# Designing a nanobody against a NUMOD4 domain-containing protein

Target, a NUMOD4 domain-containing protein from Saprospirales: METNTTKSFWNECWAKVTTRVPTKQKDYYFSDYGRVKSIDKVTEKEQFLKGSKTIQGFMLLNLRLEGDSTQGSYIHKLVAEEFCKKENDAQKFVVHIDQDNLNNHYQNLKWMTQREMTDFQIKNGVYDPKNRKPSPLNKMNPTRVLSLKKRLKEGKTKKQILAKNFKITMAQLRKIEKGIDWGYITLEDDDNKNSSS

Starting nanobody and first template, numbered sequentially: DVQLQESGGGSVQAGGSLTLSCTASGLEVYRLPMGWYRQAPGKERELIATIRANGRAKYKDSVQGRFIITRDNTGDNTKSTVTLQMNRLKPEDTAVYYCNTYNFLLGKNTWGQGTRVTVSS

The two are predicted to dock like this:
């Protein structure tokens, strides 16, 4: 499991994890991109976290609380509760739309009723592997897009080589470069266009 | 399939205000982020404001404090209206403004037709 160490995406929103009792040494945060980090209460040192993978394949954030207790929080539930709208109040379950339990980006999370969740699982072949709808392959994600944009800004590698390395077409690369696709993902120092170039 | 319709563009003197509106319609629109891009002549299209389904907004520094994006969460989950209030407009804000939604799973933007904003000195 690879931890994204990028300090912040331009449009990434963060929220603090709420605990039953105060945390011991660190405050914990999660983002609408599904990232998690801690900030030391005294030193203010920021550390991006990986989380733990449960047997079912979900990502769990373990927090250390006062009194030597711990709290385990599912990252997908944290993200959905803060950043995802329910269609109605009967929707009490959180489902990963692309069926990748590691992808906790808020657009990949959807509130469902138990009936809707069962229907989704049947429609996508969860109970019958021969009919299971495949997950999207070779999908760009915020981390890969950020890396690509950093490489494009550096200008040290030919664009054809970058497209090959990131397993995208030149047309896709040009759309990303122009902000037509993935415009939300900007370099931290790129929030103003350079008007003097 | 999401369909976007912009309105509210026009001409205004520097220091003035304009309000852009965008109606998004489609299945599950209530879950999608909405945003505004702009493209000045000879420039690349740039993302200037976004708003999540939960109402949280983010802005580029160049418009922060002058532009306000809001979202009308109606009871109809197949329609959403997003408004961009543009205050203290400057000549450099002259551009075609595009309403946008972004599909993370496909990595693809969907755009409206665009509405022109001209700010004269």
């Amino acid at each position: 499991m690879e931890t994204n160490t990028t300090k912040s995406f331009w449009n990434e929103c963060w929220a603090k994890v709420t605990t039953r009792v105060p945390t011991k040494q660190k405050d914990y945060y999660f983002s609408d991109y599904g990232r998690v980090k801690s900030i030391d209460k005294v030193t203010e040192k920021e550390q991006f976290l990986k989380g733990s993978k449960t047997i079912q394949g979900f990502m769990l954030l373990n927090l250390r609380l006062e009194g030597d207790s711990t709290q385990g929080s599912y990252i997908h539930k944290l993200v959905a509760e803060e950043f995802c709208k329910k269609e109605n109040d009967a929707q009490k379950f959180v489902v990963h739309i692309d069926q990748d339990n590691l992808n906790n980006h808020y657009q990949n999370l959807k509130w469902m009723t138990q009936r809707e969740m069962t229907d989704f699982q049947i429609k996508n072949g969860v109970y019958d592997p021969k009919n299971r709808k495949p997950s999207p392959l070779n999908k760009m994600n915020p981390t890969r897009v950020l890396s690509l944009k950093k490489r494009l800004k550096e200008g040290k590698t030919k664009k054809q080589i970058l497209a090959k390395n990131f397993k995208i077409t030149m047309a896709q690369l040009r759309k990303i470069e122009k902000g037509i696709d993935w415009g939300y993902i900007t370099l931290e120092d790129d929030d103003n266009k350079n008007s003097s170039s | 399939d999401v369909q976007l319709q912009e309105s509210g563009g026009g001409s205004v003197q520097a220091g003035g205000s304009l309000t852009l509106s965008c109606t998004a319609s489609g299945l599950e629109v209530y879950r999608l982020p909405m945003g505004w891009y702009r493209q000045a002549p000879g420039k690349e299209r740039e993302l200037i404001a976004t708003i999540r389904a939960n109402g949280r907004a983010k802005y580029k520094d160049s418009v922060q404090g002058r532009f306000i994006i809001t979202r009308d969460n109606t009871g109809d989950n197949t329609k959403s209206t997003v408004t961009l209030q543009m205050n203290r407009l400057k000549p450099e804000d002259t551009a075609v403004y595009y309403c946008n939604t972004y599909n993370f799973l496909l990595g693809k933007n969907t755009w409206g037709q665009g509405t022109r904003v001209t700010v004269s000195s």

All structures and outcomes here are computed rather than measured, with each change judged by how a predictive model rates the interface.

## Mutant 1

What does Y30H, in the nanobody's CDR1, do to the interface?

Prediction: The mutant ranks far lower, with no reliable binding pose. In the template, Y30 rests against target K85 and E87. Histidine's smaller, more polar ring probably covers these long side chains less well.

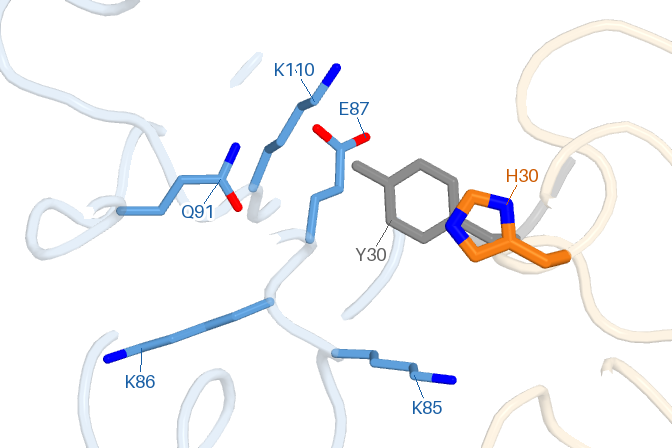
Y30H near target K85 and E87, with the old side chain in gray, the new one in orange and target residues in blue. Here and below, any dashes link polar atoms that lie close in one sampled model; a bond that most other predictions lack is treated as absent in the text.

## Mutant 2

How does the CDR3 pair Y102K and F104S fare?

Prediction: Computed binding goes down. Both positions keep their backbone hydrogen bonds to target Q107, and the serine adds another. However, Y102 had packed against target W182 and Y184, and F104 against a patch including H105, P142 and W182. Losing that aromatic packing likely outweighs the added bond.

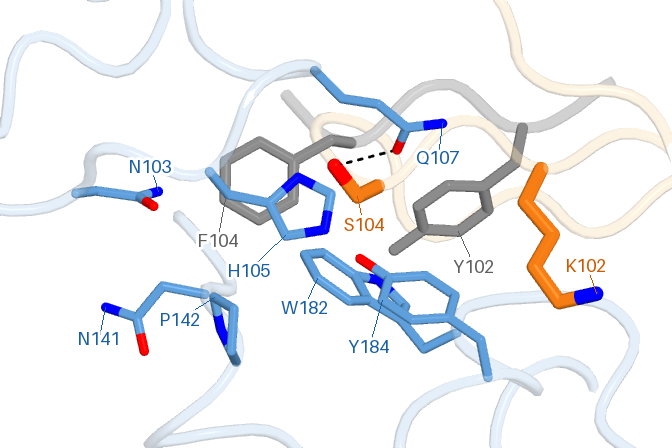
Y102K and F104S near target H105, Q107, W182 and Y184.

## Mutant 3

What happens with E28D in CDR1 and G107H in CDR3?

Prediction: The pair is computed to be highly unfavorable, and no dependable pose emerges. The shorter aspartate may fail to maintain E28's salt bridge with target K110. Alternatively, histidine may crowd target D181 and W182, which the glycine only grazes.

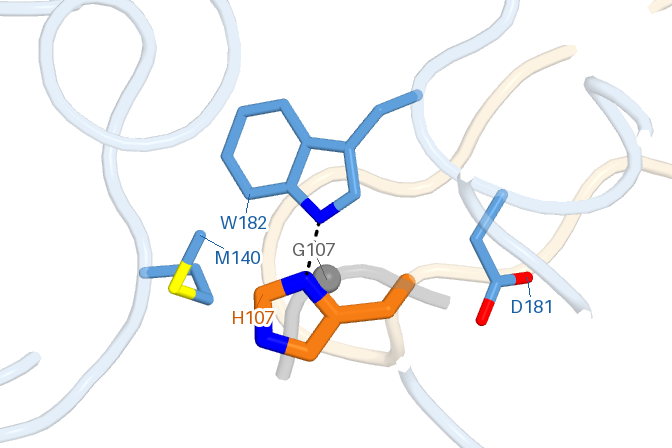
G107H near target D181 and W182.

## Mutant 4

What follows from adding a hydroxyl to CDR3 with F104Y?

Prediction: The mutant is predicted to bind more tightly and becomes the template. The ring still lies against target N103, H105 and Q107, though no longer P142 or W182, and the backbone bond to Q107 holds. A new hydrogen bond to target N103 suggests that tyrosine suits this partly polar patch.

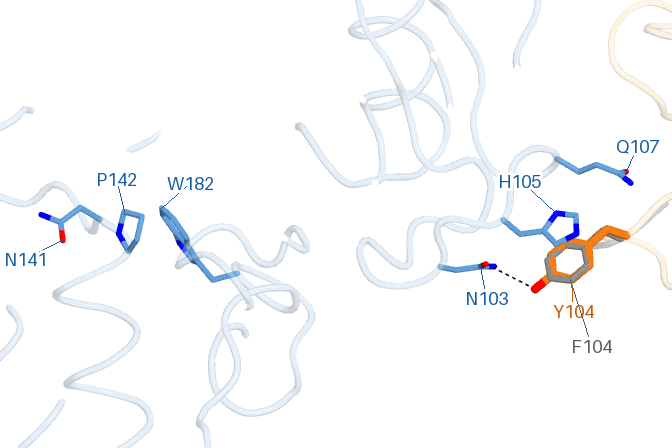
F104Y near target N103, H105 and Q107.

## Mutant 5

Does lengthening a CDR3 amide with N109Q matter?

Prediction: The ranking is about level, so the template stays. N109 has no stable contact in the template, whereas glutamine reaches the backbone of target G179 and I180 and packs against Y184. The pose also moves, and the nanobody's R52 and K58 lose packing with target Y106 and W10, perhaps cancelling the gain.

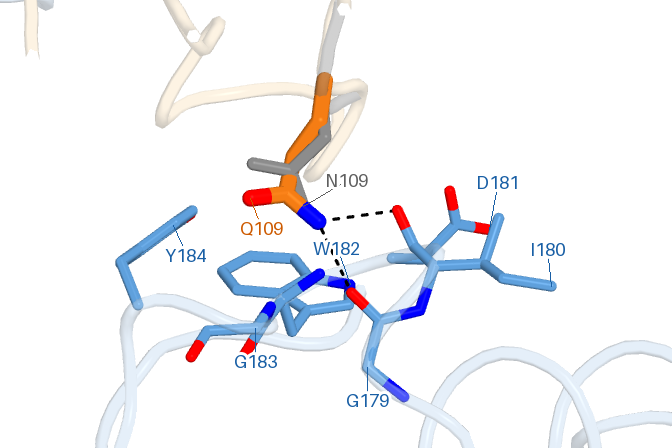
N109Q near target G179, I180 and Y184.

## Mutant 6

How do R31Y and P33N in CDR1 combine with Y102L and Y104L in CDR3?

Prediction: They underperform badly in silico, leaving the pose uncertain. The changes remove the arginine that bonds to the backbone of target Q107 and L109, the proline lying against Y106 and Q107, and two aromatic rings. Much of the grip around target Q107 is altered at once, so no single change can be blamed.

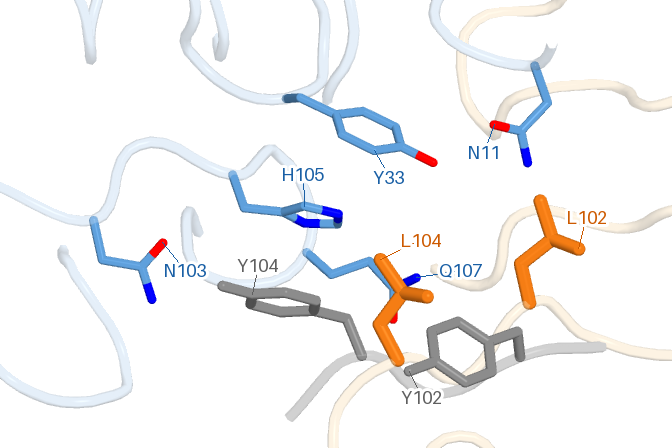
Y102L and Y104L near target N103, H105 and Q107.

## Mutant 7

What is the effect of Y30F in CDR1 with Y59D in CDR2?

Prediction: The mutant is predicted to bind more weakly. F30 still packs against target K85 and E87, and position 59 gives up only a faint touch on target W10. The missing hydroxyl, the new charge or lost CDR2 packing on target W10 and C13 could be responsible; the contacts do not settle it.

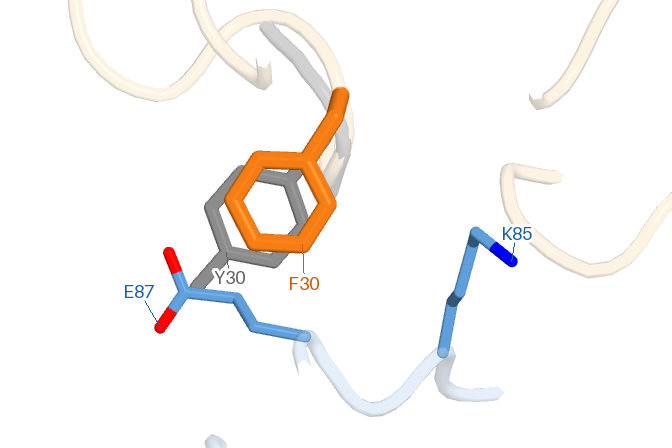
Y30F near target K85 and E87.

## Mutant 8

How does the nanobody respond to L32P in CDR1 and A53T in CDR2?

Prediction: Computed binding drops sharply, with no trustworthy pose. L32 only brushes target Q107, and A53 target K85, so lost contacts explain little. Proline may distort its loop, or the branched threonine may not fit.

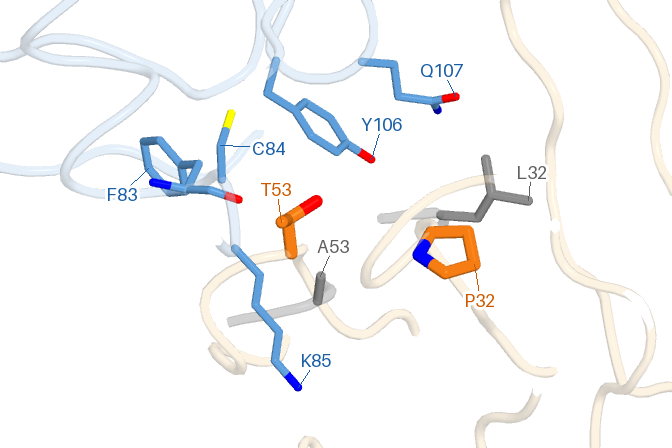
L32P and A53T near target K85 and Q107.

## Mutant 9

What comes of P33E in CDR1, R52K in CDR2, and Y102F and N103E in CDR3?

Prediction: The mutant outperforms the template in silico and replaces it. In a shifted pose, E33 trades proline's packing on target Y106 and Q107 for a hydrogen bond to N11 and packing on Y184. K52 preserves arginine's salt bridge with target D32 and its bond to the N11 backbone. F102 adds packing against target W182 and Y184, while E103 remains marginal.

The nanobody's Y30 gains a hydrogen bond to target E87, although Y104 loses its bond to target N103. Better coverage of the target's aromatics may drive the gain, but the four changes share the credit.

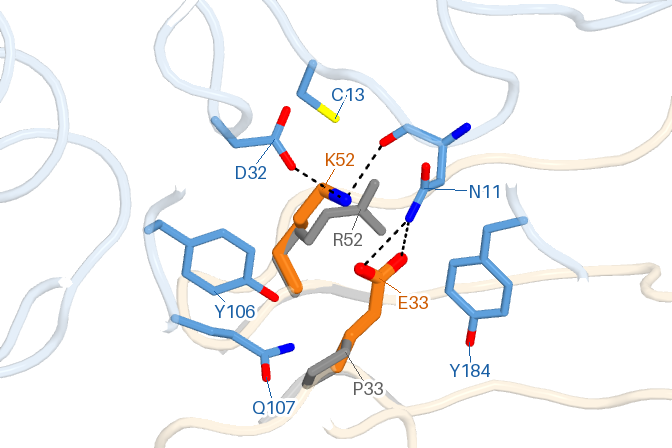
P33E and R52K near target N11, D32, Y106 and Y184.

## Mutant 10

Where do R31S, E33L, K52N and Y104F, spanning all three CDRs, leave the design?

Prediction: It ranks much lower. The pose moves, and although F104 retains much of the tyrosine's packing, S31 no longer lies against target K110, L33 cannot hydrogen-bond to N11, and N52 loses the D32 salt bridge. Stripping three charged side chains from these polar partners is a plausible cause.

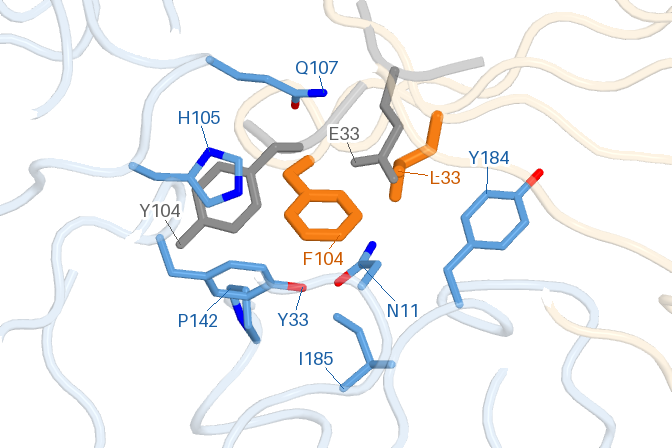
E33L and Y104F near target N11, H105 and Y184.

## Mutant 11

Do Y59W in CDR2 and K108R in CDR3 make a difference?

Prediction: Computed binding is essentially unchanged, and neither change is kept. Both original residues are peripheral. W59 now packs against target S195, while R108, like the lysine, hardly reaches D181. New CDR3 bonds to the target backbone may be offset by lost packing on target E87 and I180.

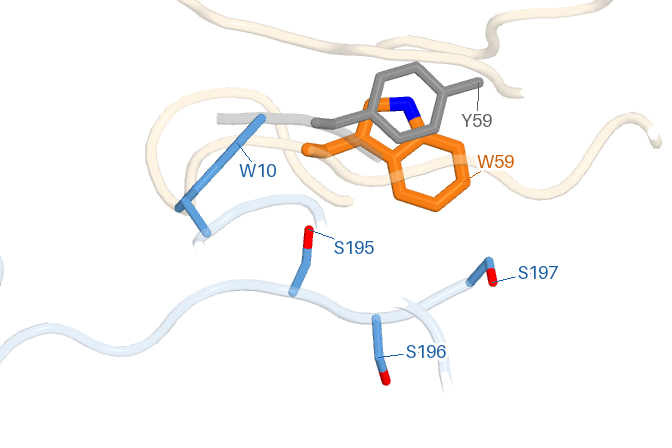
Y59W near target W10 and S195.

## Mutant 12

What results from pairing K58S in CDR2 with N109Q in CDR3?

Prediction: Computed binding goes up, and this becomes the template. S58 keeps lysine's packing on target W10 and N11 but gives up E12 and C13. Where asparagine only skimmed the target, Q109 packs against I180, D181 and Y184 and bonds to the backbone of W182 and G183. The nanobody's N100 and G107 gain backbone bonds to target Y184 and W182.

Glutamine's reach seems useful here. Yet N109Q alone was neutral in mutant 5, so the benefit may depend on K58S or on the changes from mutant 9.

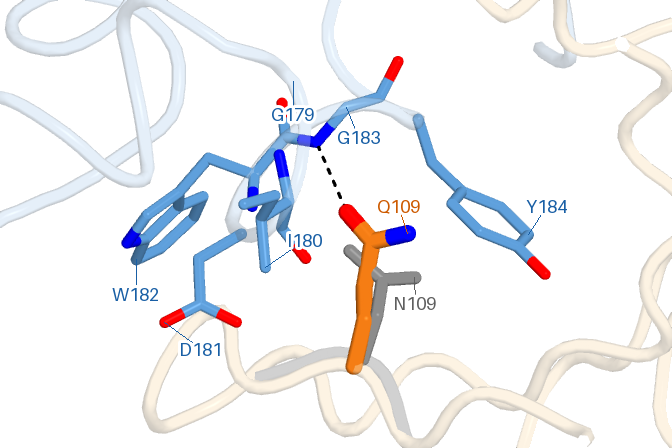
N109Q near the target loop from G179 to Y184.

## Mutant 13

How do K52N in CDR2 and Y104F in CDR3 perform as a pair?

Prediction: They are computed to be unfavorable. F104 keeps the tyrosine's contacts, but N52 replaces lysine's salt bridge to target D32 with a hydrogen bond and loses N11, C13 and Y106. This points toward a long, positive side chain at 52, though mutant 4 suggests the hydroxyl at 104 may count too.

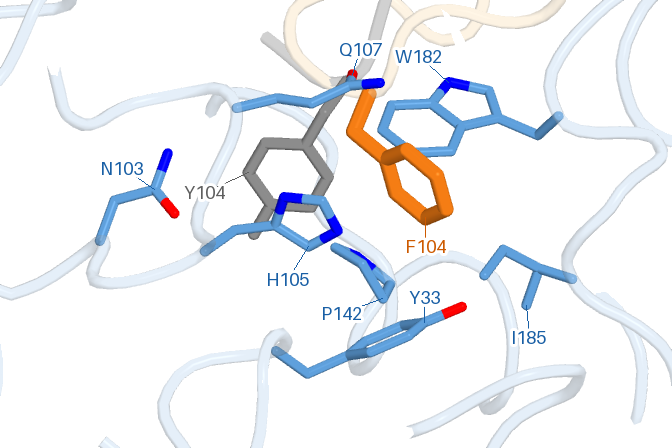
Y104F near target H105, Q107 and P142.

## Mutant 14

What does N100Q, at the base of CDR3, do?

Prediction: The mutant is predicted to bind more weakly. Glutamine keeps one hydrogen bond to target Y184, but the bond from its own backbone disappears, as do the Y184 contacts of nanobody G35 and Q109. The extra methylene probably disturbs a close fit around this tyrosine.

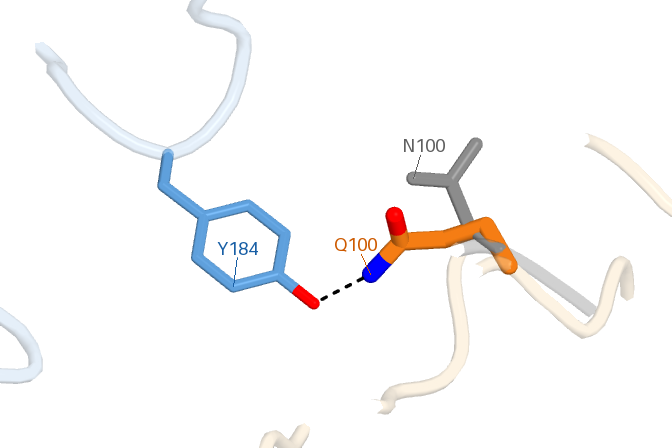
N100Q near target Y184.

## Mutant 15

What if both CDR3 rings become leucine, through F102L and Y104L?

Prediction: Computed binding falls steeply. Both backbone bonds to target Q107 vanish, position 102 loses target W182 and I185, and position 104 loses P142. Leucine is hydrophobic, but it apparently cannot stand in for broad, flat rings here.

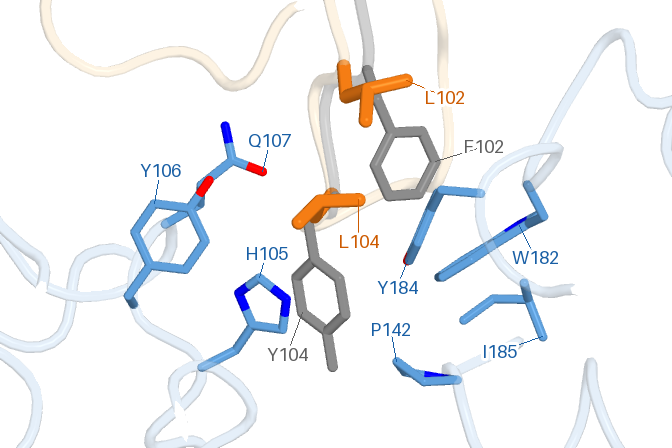
F102L and Y104L near target Q107, P142, W182 and Y184.

## Mutant 16

How does F102V, alone in CDR3, compare with the template?

Prediction: It underperforms in silico. Valine still touches target Y184 but lacks phenylalanine's packing on W182 and I185 and its backbone bond to Q107. This single change supports the inference from mutants 2 and 15 that position 102 prefers an aromatic ring.

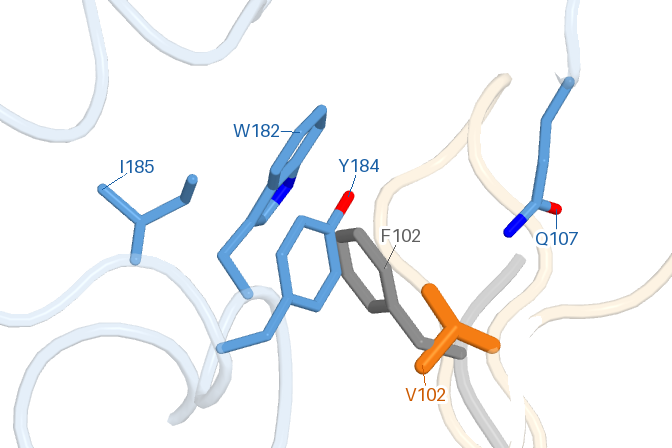
F102V near target Q107, W182, Y184 and I185.

## Mutant 17

What happens when Y30S, R31I and E33L in CDR1 join Y104F in CDR3?

Prediction: The mutant ranks far lower, and the model finds no convincing pose. In the template, the three CDR1 residues hydrogen-bond to target E87, Q107 and N11, respectively. Serine is much shorter than tyrosine, and the isoleucine and leucine side chains cannot form such bonds, so CDR1 likely loses several anchors together.

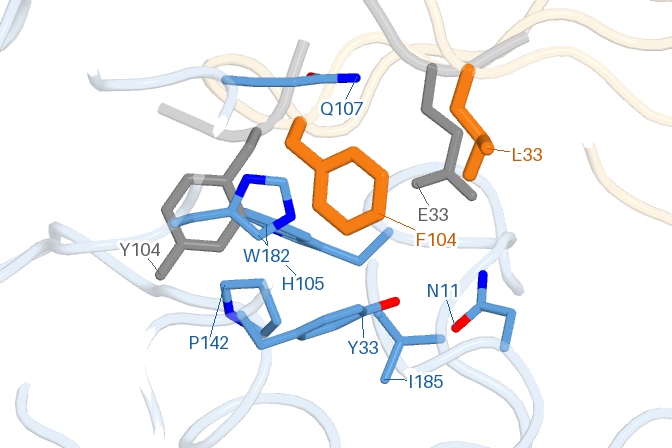
E33L and Y104F near target N11, H105 and Q107.

## Mutant 18

What does G35S, at the end of CDR1, do?

Prediction: The mutant ranks lower. G35 bonds through its backbone to target Y184, whereas S35 holds no lasting contact. The nanobody's E33, T50 and N100 also lose interactions with Y184, suggesting that even a small side chain takes up room this tyrosine needs.

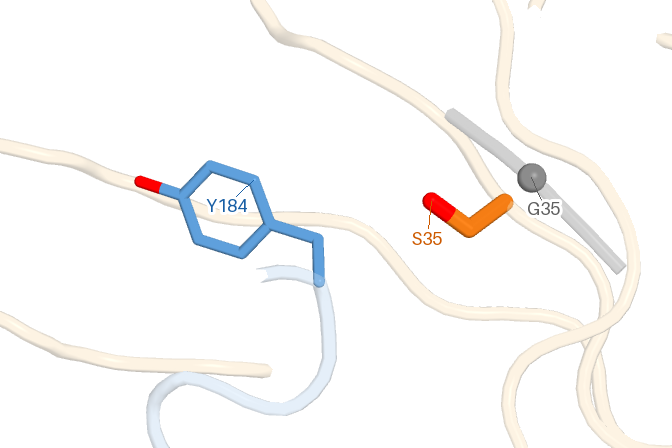
G35S near target Y184.

## What the predictions favor

The best design is mutant 12, which carries P33E, R52K, K58S, Y102F, N103E, F104Y and N109Q. It ranks far above the starting nanobody, and its interface is modelled with confidence.

Final sequence: DVQLQESGGGSVQAGGSLTLSCTASGLEVYRLEMGWYRQAPGKERELIATIKANGRASYKDSVQGRFIITRDNTGDNTKSTVTLQMNRLKPEDTAVYYCNTFEYLLGKQTWGQGTRVTVSS

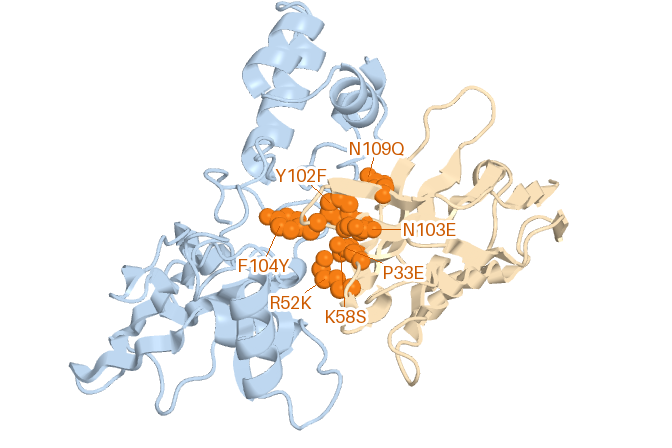
The final complex, with the target in pale blue, the nanobody in pale orange and side chains that differ from the start as orange spheres.

The predictions favor aromatic rings at nanobody positions 102 and 104: phenylalanine against target W182, Y184 and I185, and tyrosine against H105, Q107 and P142, both with backbone bonds to Q107. They also favor a close fit around target Y184, with glycine at 35 and asparagine at 100. Glutamine at 109 reaches the target loop around W182, though its computed benefit appears only in combination.

In CDR1, the preferred arrangement has Y30 lying against target K85 and E87. Evidence from combined changes also supports E28 pairing with target K110, R31 bonding to the Q107 backbone, E33 bonding to N11, and a long positive residue at CDR2 position 52 facing target D32.

The changes to avoid, by these predictions, are nonaromatic residues at 102 and 104, histidine at 30, extra bulk at 35 or 100, and wholesale removal of the polar anchors in CDR1 and CDR2.